Biochemist: The target is a leucine-rich repeat domain-containing protein from a Pirellulaceae bacterium: MAVMVLLGVGFGWFGWKLREAERQRRAVEAIRKAGGLVMYDYEFDESGTPIWERKRRAGPRKLLGEGFFADVVVVSLDERTEDCDVVLEHVKGLTNLESLHLCGTQITDRGLDNLKGLTNLEFLDLVGTQVTSEGIEELRKAVPNCEIRH

The starting binder is a nanobody: QVKLEESGGGLVQAGGSLRLSCAASERDFRIYSMAWFRQAPGAEREFVAVIILPIDKTYYADSVKGRFTISRDNAKVTVYLQMNNLKREDTAVYFCAVKAQGPYGGSDDDYDYWGQGTQVTVSS

Folding the sequences together gives this model.
């Protein structure tokens, strides 16, 4: 009884994890095609310092793809990014995102609506964008713990 | 492909200063972070300092905090390592390293590009 229940939970979690990893993979693909970059949680040590040494992918990560055991925690777009508001529709699904850098992009208040669900977001850079003070104030209500630079 | 050009190494007396430079090309992709590492004879390569370019955040190894400063040229993808109050234990080959991602989707390859290294020798 307990063993069969634990196996069922394990399969359910595995299926959910695969769907989450695929969703993240599609988002990363869209971000990179738009000229953006991402960083995963494993790229930082426990103190939050980026690890710069080359790492070989091994085991489950190699087999299941980059995003299965790792979460995107940083996304950066810049002035070269086309269709920034559309790209942010993909960012919306990155629920573990901690930092989002949009400096110099053509994002508008419309794009900010995609960020309202990012409850883990700690930093957002909007310098040089087309967002308004009104759009930023509405966003602050949804993510009150996020440091927003504008 | 990123091209890295390091400069500024040399021989210096203890207590002296050096400034290392590393220039990188962003021809085909965006550079996210630039870092300095060092390797003393018989030791493993160790982290020294990093700057995350889009956000200008810097991090330092404990052994160099307060003596070394990483900075960038705002107009170019060039970083500097100002090394002050140098000690004998700072003697090493210093490497510039770049973490970059291409503007294209479908790959999660982070390009890890390393310079050839520049020798820093601190004499008594």
């Amino acid at each position: 009884m307990a063993v069969m229940v634990l196996l069922g939970v394990g399969f359910g979690w595995f299926g959910w994890k695969l769907r989450e990893a695929e969703r993240q993979r599609r988002a990363v693909e869209a971000i990179r095609k738009a000229g953006g970059l991402v960083m995963y949680d494993y790229e930082f040590d426990e103190s939050g310092t980026p690890i710069w040494e080359r790492k070989r992918r091994a085991g489950p990560r190699k087999l299941l793809g980059e995003g299965f055991f790792a979460d995107v925690v940083v996304v950066s777009l810049d002035e070269r990014t086309e269709d920034c508001d559309v790209v942010l529709e993909h960012v919306k699904g990155l629920t573990n995102l901690e930092s989002l850098h949009l400096c110099g992009t053509q994002i508008t208040d419309r794009g900010l609506d995609n960020l309202k669900g990012l409850t883990n977001l700690e930093f957002l850079d909007l310098v040089g964008t087309q967002v308004t003070s009104e759009g930023i104030e509405e966003l602050r209500k949804a993510v009150p713990n996020c440091e927003i630079r504008h | 492909q990123v091209k890295l050009e390091e400069s500024g190494g040399g021989l210096v007396q203890a207590g002296g200063s050096l400034r290392l430079s590393c220039a990188a090309s962003e021809r085909d992709f965006r550079i996210y972070s630039m870092a300095w590492f060092r390797q003393a004879p018989g030791a493993e390569r160790e982290f020294v300092a990093v700057i995350i370019l889009p956000i200008d955040k810097t991090y330092y190894a404990d052994s160099v905090k307060g003596r070394f400063t990483i900075s960038r040229d705002n107009a170019k993808v060039t970083v500097y390592l100002q090394m002050n109050n140098l000690k004998r234990e700072d003697t090493a080959v210093y490497f510039c390293a770049v973490k970059a991602q291409g503007p294209y989707g479908g790959s999660d390859d982070d390009y890890d590009y390393w310079g050839q290294g520049t020798q820093v020798t601190v004499s008594s």

Where is the site?

Structural biologist: It spans target strands carrying L37, M39 and S76, a helix bearing R32, and a loop with P50 and W52. Numbering is sequential along each chain, not an antibody scheme. All structures and binding outcomes here are computed predictions, not assay measurements.

Biochemist: Does the nanobody with Y59I, K99Y and D110E hold on as well as the start, our first baseline?

Structural biologist: Y59 in CDR2 rests on target T49 and P50. In CDR3, K99 pairs with target E43 and lies against W52, while D110 has no steady partner. The design is predicted to hold less well. It has no reliable pose, so the cause is unclear.

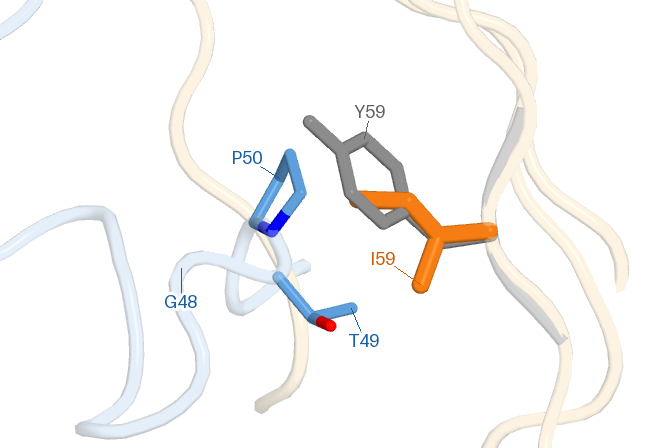
Y59I overlaid on the earlier pose near target G48, T49 and P50, with the old side chain gray, the new orange and the target blue. In every panel, a dashed line is a polar contact in that particular model; the text counts only contacts that most of the models share.

Biochemist: Is the effect of Y104F, S107R and D112L positive, negative or null?

Structural biologist: These CDR3 positions start without steady contacts. The predicted effect is positive, making this the baseline. F104 meets target R32 and K33, R107 forms a backbone hydrogen bond with R32, and L112 covers W52. Added nonpolar contact probably helps, though no substitution is isolated.

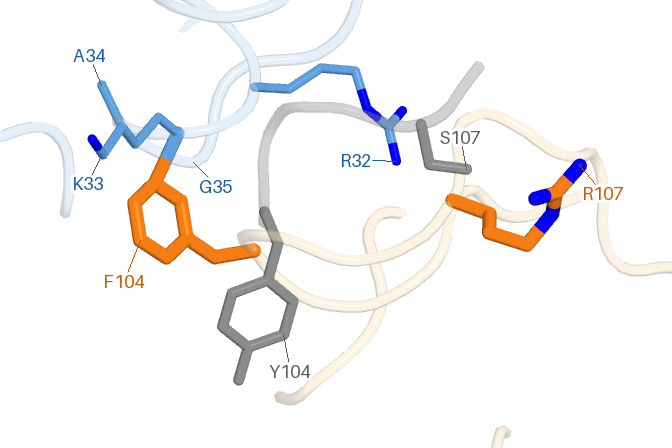
Y104F and S107R beside target R32 and K33.

Biochemist: Do K57R and G106S weaken or strengthen the grip?

Structural biologist: K57 in CDR2 has no steady partner, and G106 in CDR3 grazes target R32. The predicted grip weakens greatly, with no dependable pose. The loop may need glycine's flexibility.

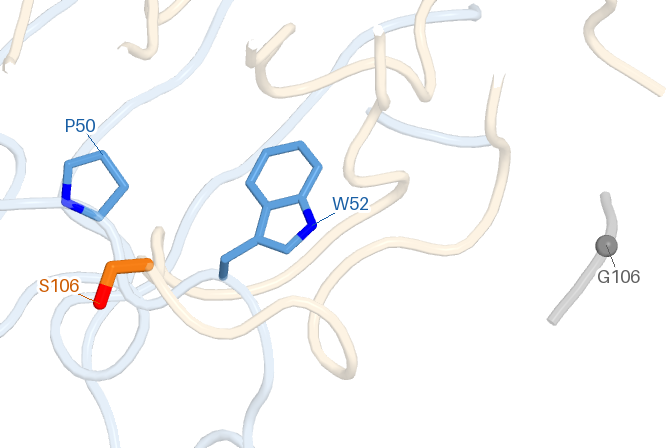
G106S overlaid on the earlier pose, with target P50 and W52.

Biochemist: How does K57R with L112E compare with the baseline?

Structural biologist: K57 is still free, and L112 lies on target W52. The design is predicted to fall short, and its placement is uncertain. A charge may suit that ring poorly, but K57R, shared with the previous design, could also be responsible.

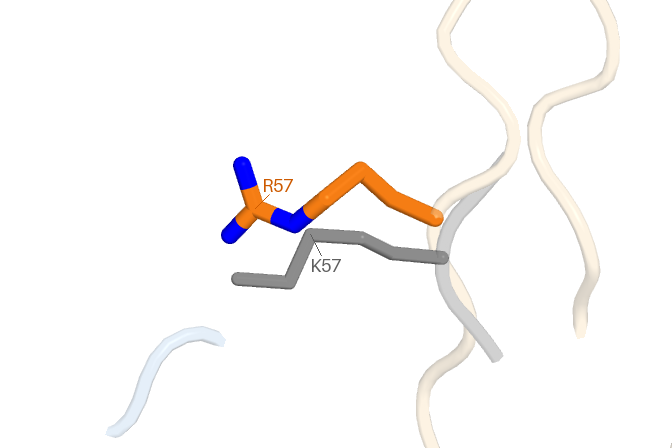
K57R, with no target residue near enough to draw.

Biochemist: Evaluate R30L with P54I.

Structural biologist: R30 in CDR1 forms a salt bridge with target D78, bonds to the G35 backbone and touches L37. P54 in CDR2 contacts target S76 and H101. Predicted affinity drops sharply, and no clear pose emerges. Leucine cannot replace arginine's polar bonds, and losing proline may loosen CDR2.

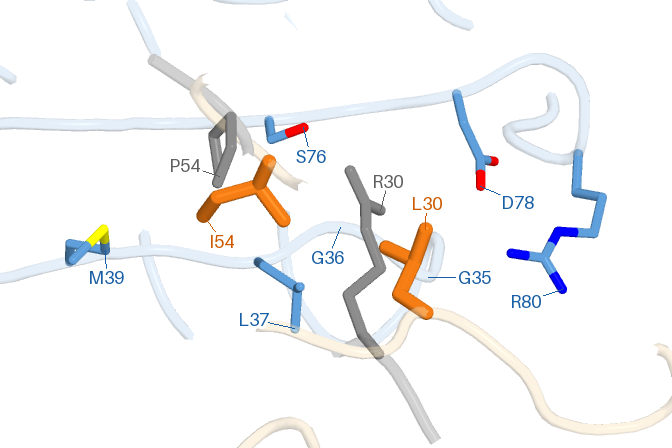
R30L and P54I near target G35, L37, S76 and D78.

Biochemist: With S33D and Q101R, does it hold on as well?

Structural biologist: S33 in CDR1 touches target W52. Q101 in CDR3 lies against target R32 and L37, hydrogen bonding to R32 and the V38 backbone. The modelled hold is far poorer, without a trustworthy pose. An acid beside tryptophan and an arginine beside arginine are both plausible causes.

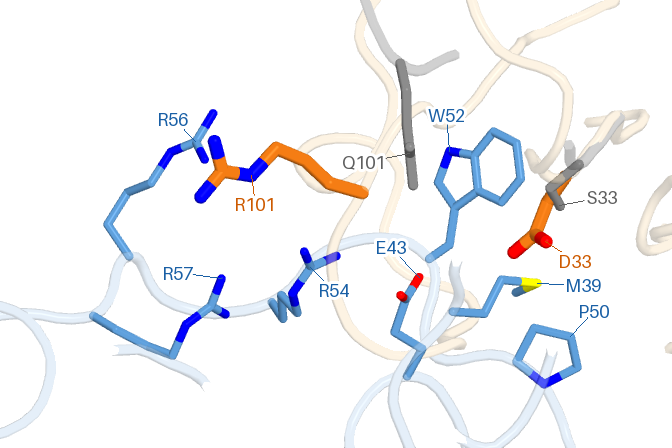
Q101R and S33D overlaid on the earlier pose, with target M39, E43, W52 and R54.

Biochemist: Which way do D28A and Y59N move affinity?

Structural biologist: D28 in CDR1 has no lasting contact, while Y59 lies along target G48, T49 and P50, bonding to the G48 backbone. The computed effect is positive, and both carry forward. A28 stays free. N59 bonds to the target's P50 backbone, while binder F47 and K57 reach W52 and P50 respectively. The smaller side chain may let that loop settle closer.

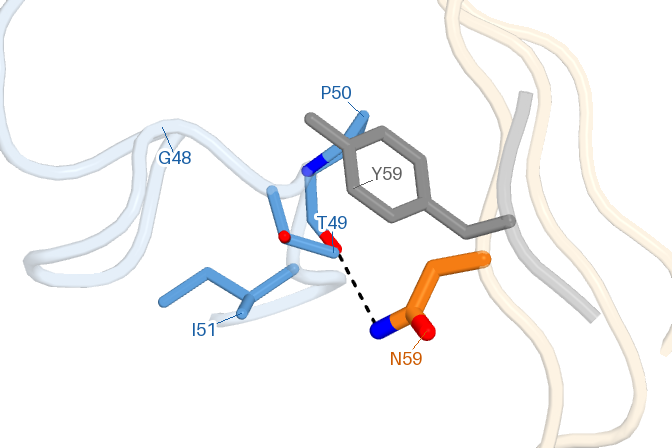
Y59N beside target G48, T49 and P50.

Biochemist: Do N59Y and K99R tighten or loosen the grip?

Structural biologist: N59 holds target T49 and P50, and K99 leans on W52. The predicted grip loosens greatly. Y59 regains its old contacts, and R99 bonds to target E43 and W52, near the like-charged R54. However, binder F47 and K57 lose their contacts, and Q101 its bond to target V38. Tyrosine's bulk may be the obstacle.

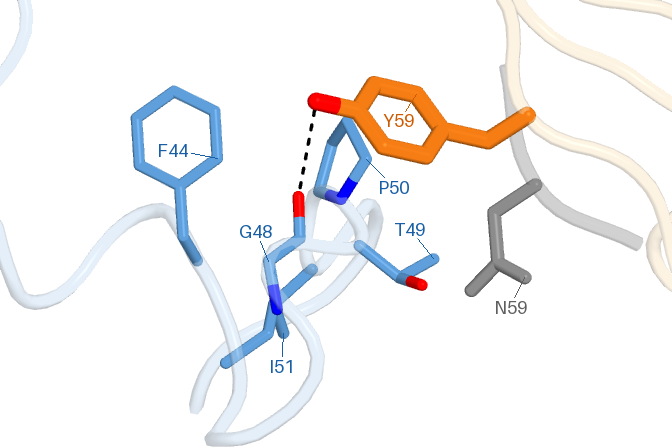
N59Y with target F44, G48, T49 and P50.

Biochemist: How does Y32F with R107Y compare?

Structural biologist: Y32 in CDR1 covers target L37 and M39, and R107 has its backbone bond to target R32. Predicted affinity closely matches the baseline, which stays. F32 keeps the same packing, suggesting the ring matters most here. Y107 only brushes target V28 and R32.

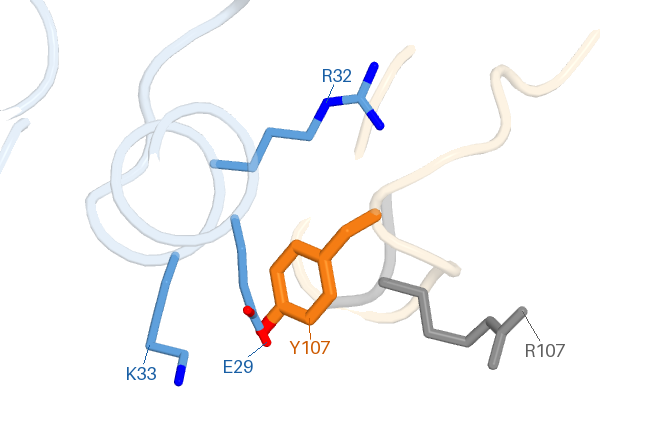
R107Y near target E29, R32 and K33.

Biochemist: Assess V98I with Q101F.

Structural biologist: V98 in CDR3 skims target W52, and Q101 still bonds to R32 and V38. Computed affinity falls steeply, leaving no credible pose. Phenylalanine cannot make glutamine's side-chain hydrogen bonds, a likely cost, though V98I may contribute.

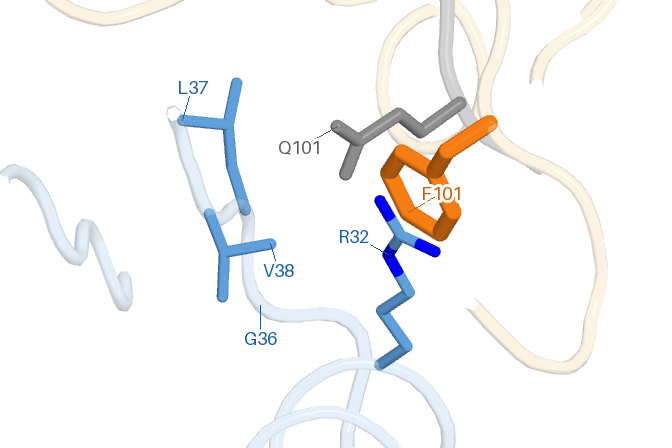
Q101F beside target R32, L37 and V38.

Biochemist: Does it hold as well with K99R and G102P?

Structural biologist: K99 rests on target W52, and G102 in CDR3 has no stable partner. It is predicted to hold even better, and becomes the baseline. R99 lies against target W52 and R54, despite the latter's charge, and bonds to the W52 backbone. Binder Y32 gains a bond to R54. P102 remains free but may stiffen the loop. Since K99R also accompanies the large loss with N59Y, context seems to matter.

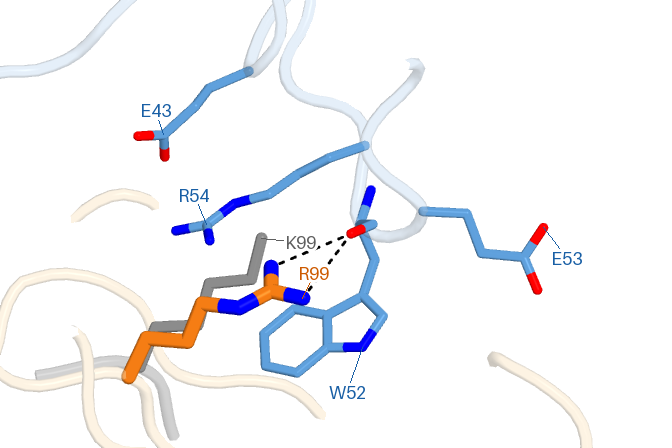
K99R among target E43, W52 and R54.

Biochemist: Is P54G with D110E positive, negative or null?

Structural biologist: P54 sits on target L37 and S76, and D110 now forms a salt bridge with target R54. The prediction is strongly negative. G54 makes only a backbone bond to S76, and E110 hardly reaches R54. Lost packing or the lost charge pair could explain it.

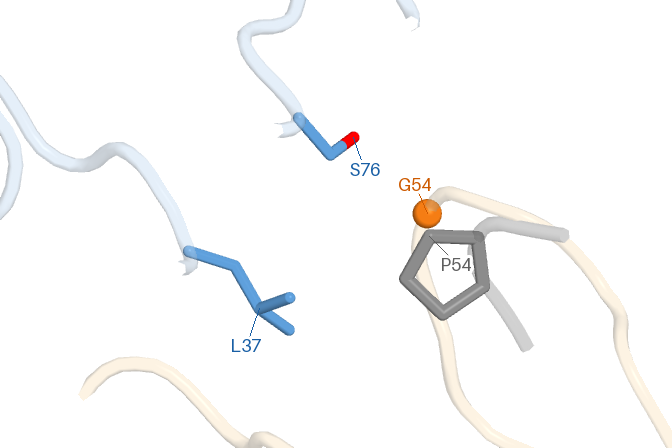
P54G beside target L37 and S76.

Biochemist: Do V50F and G105Y weaken or strengthen the grip?

Structural biologist: V50 in CDR2 touches target W52, and G105 in CDR3 grazes R32. The expected grip is essentially unchanged, so neither is kept. F50 spreads over target P50, I51 and W52, and Y105 over R25, V28 and E29. The contacts don't explain the lack of gain.

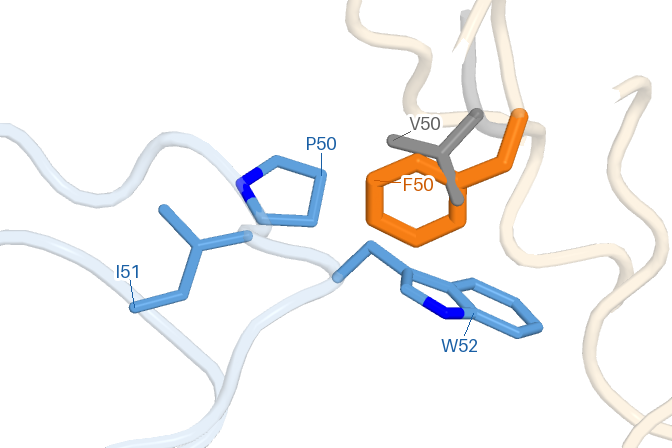
V50F with target P50, I51 and W52.

Biochemist: How does V50I with R107M measure up?

Structural biologist: V50 contacts target W52, and R107 retains its backbone bond to R32. The design is predicted to outperform the baseline, and replaces it. I50 spans target P50 and W52, while M107 reaches R25. Either nonpolar contact could supply the gain.

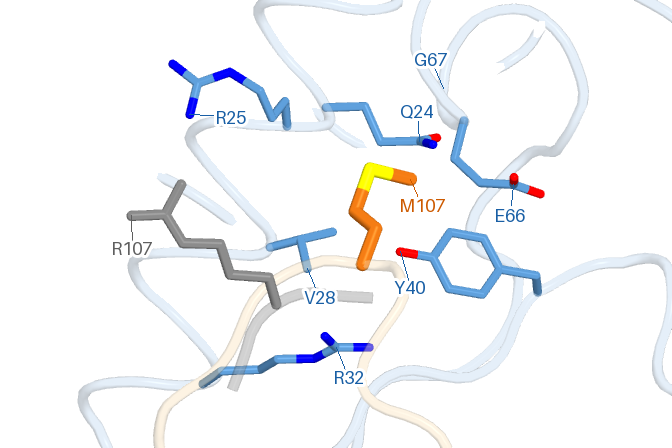
R107M, with the old binder overlaid on the new pose, near target R25, V28 and R32.

Biochemist: Evaluate F29L with M107Y.

Structural biologist: F29 in CDR1 has no steady target contact, and M107 touches target R25. There is no discernible effect on predicted affinity, so the baseline stays. Y107 makes a backbone bond to target R32 instead, perhaps an even trade.

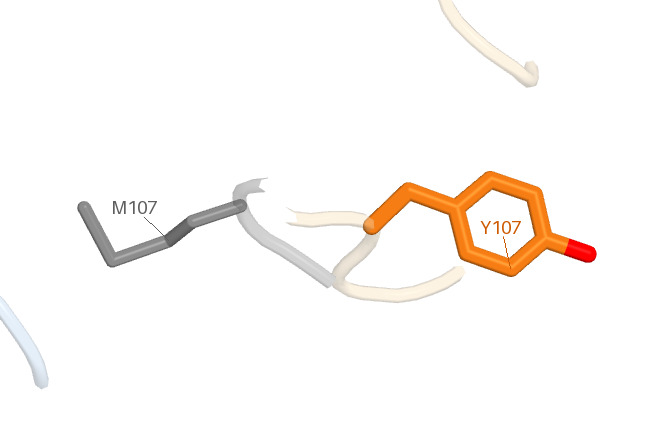
M107Y, with the old binder overlaid on the new pose and no target residue near enough to draw.

Biochemist: Does it hold as well with G106R and M107S?

Structural biologist: G106 has a backbone bond to target R32, and M107 rests on R25. The predicted hold is weaker. The pose changes, with R106 touching target W52 and pairing with E53, and S107 left free. Losing those helix contacts may outweigh the new salt bridge.

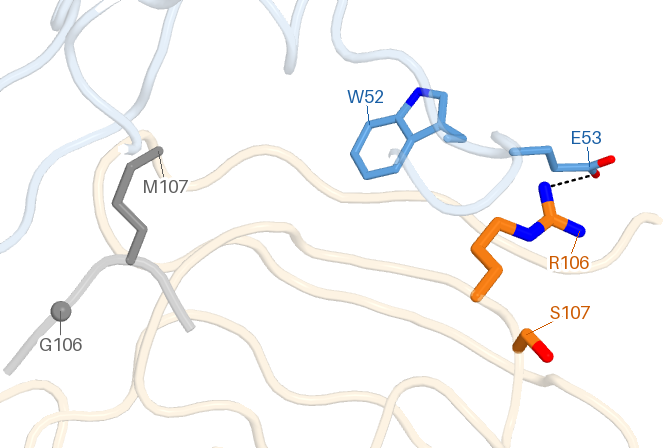
G106R and M107S, with the old binder overlaid on the new pose, and target W52 and E53.

Biochemist: Which design is best overall?

Structural biologist: The one carrying D28A, V50I, Y59N, K99R, G102P, Y104F, S107M and D112L. It has a confidently modelled interface and is predicted to bind far better than the start: QVKLEESGGGLVQAGGSLRLSCAASERAFRIYSMAWFRQAPGAEREFVAIIILPIDKTNYADSVKGRFTISRDNAKVTVYLQMNNLKREDTAVYFCAVRAQPPFGGMDDDYLYWGQGTQVTVSS

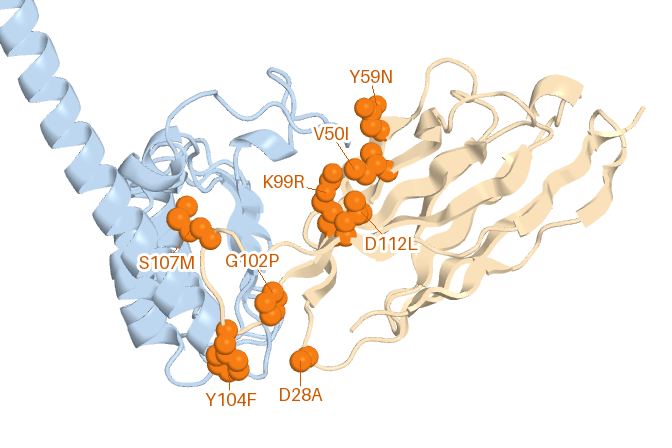
The final complex, with the target pale blue, the binder pale orange and side chains changed from the start as orange spheres.

Biochemist: What does this target want from a binder?

Structural biologist: The predictions favor a largely nonpolar cradle for target P50 and W52, built from binder F37, F47, I50 and L112, with N59 and R99 bonding to that loop's backbone. Along the strands, they favor the binder's hydrogen-bonding R30 and Q101, an aromatic ring at 32 and proline at 54. Binder F104, a small G106 and the more tolerant position 107 meet the helix, while D110 pairs with target R54.

Because substitutions come in groups, these preferences are inferences. The predictions argue against placing acids beside target W52, replacing binder R30, P54 or Q101, and enlarging G106, and added bulk does not necessarily help.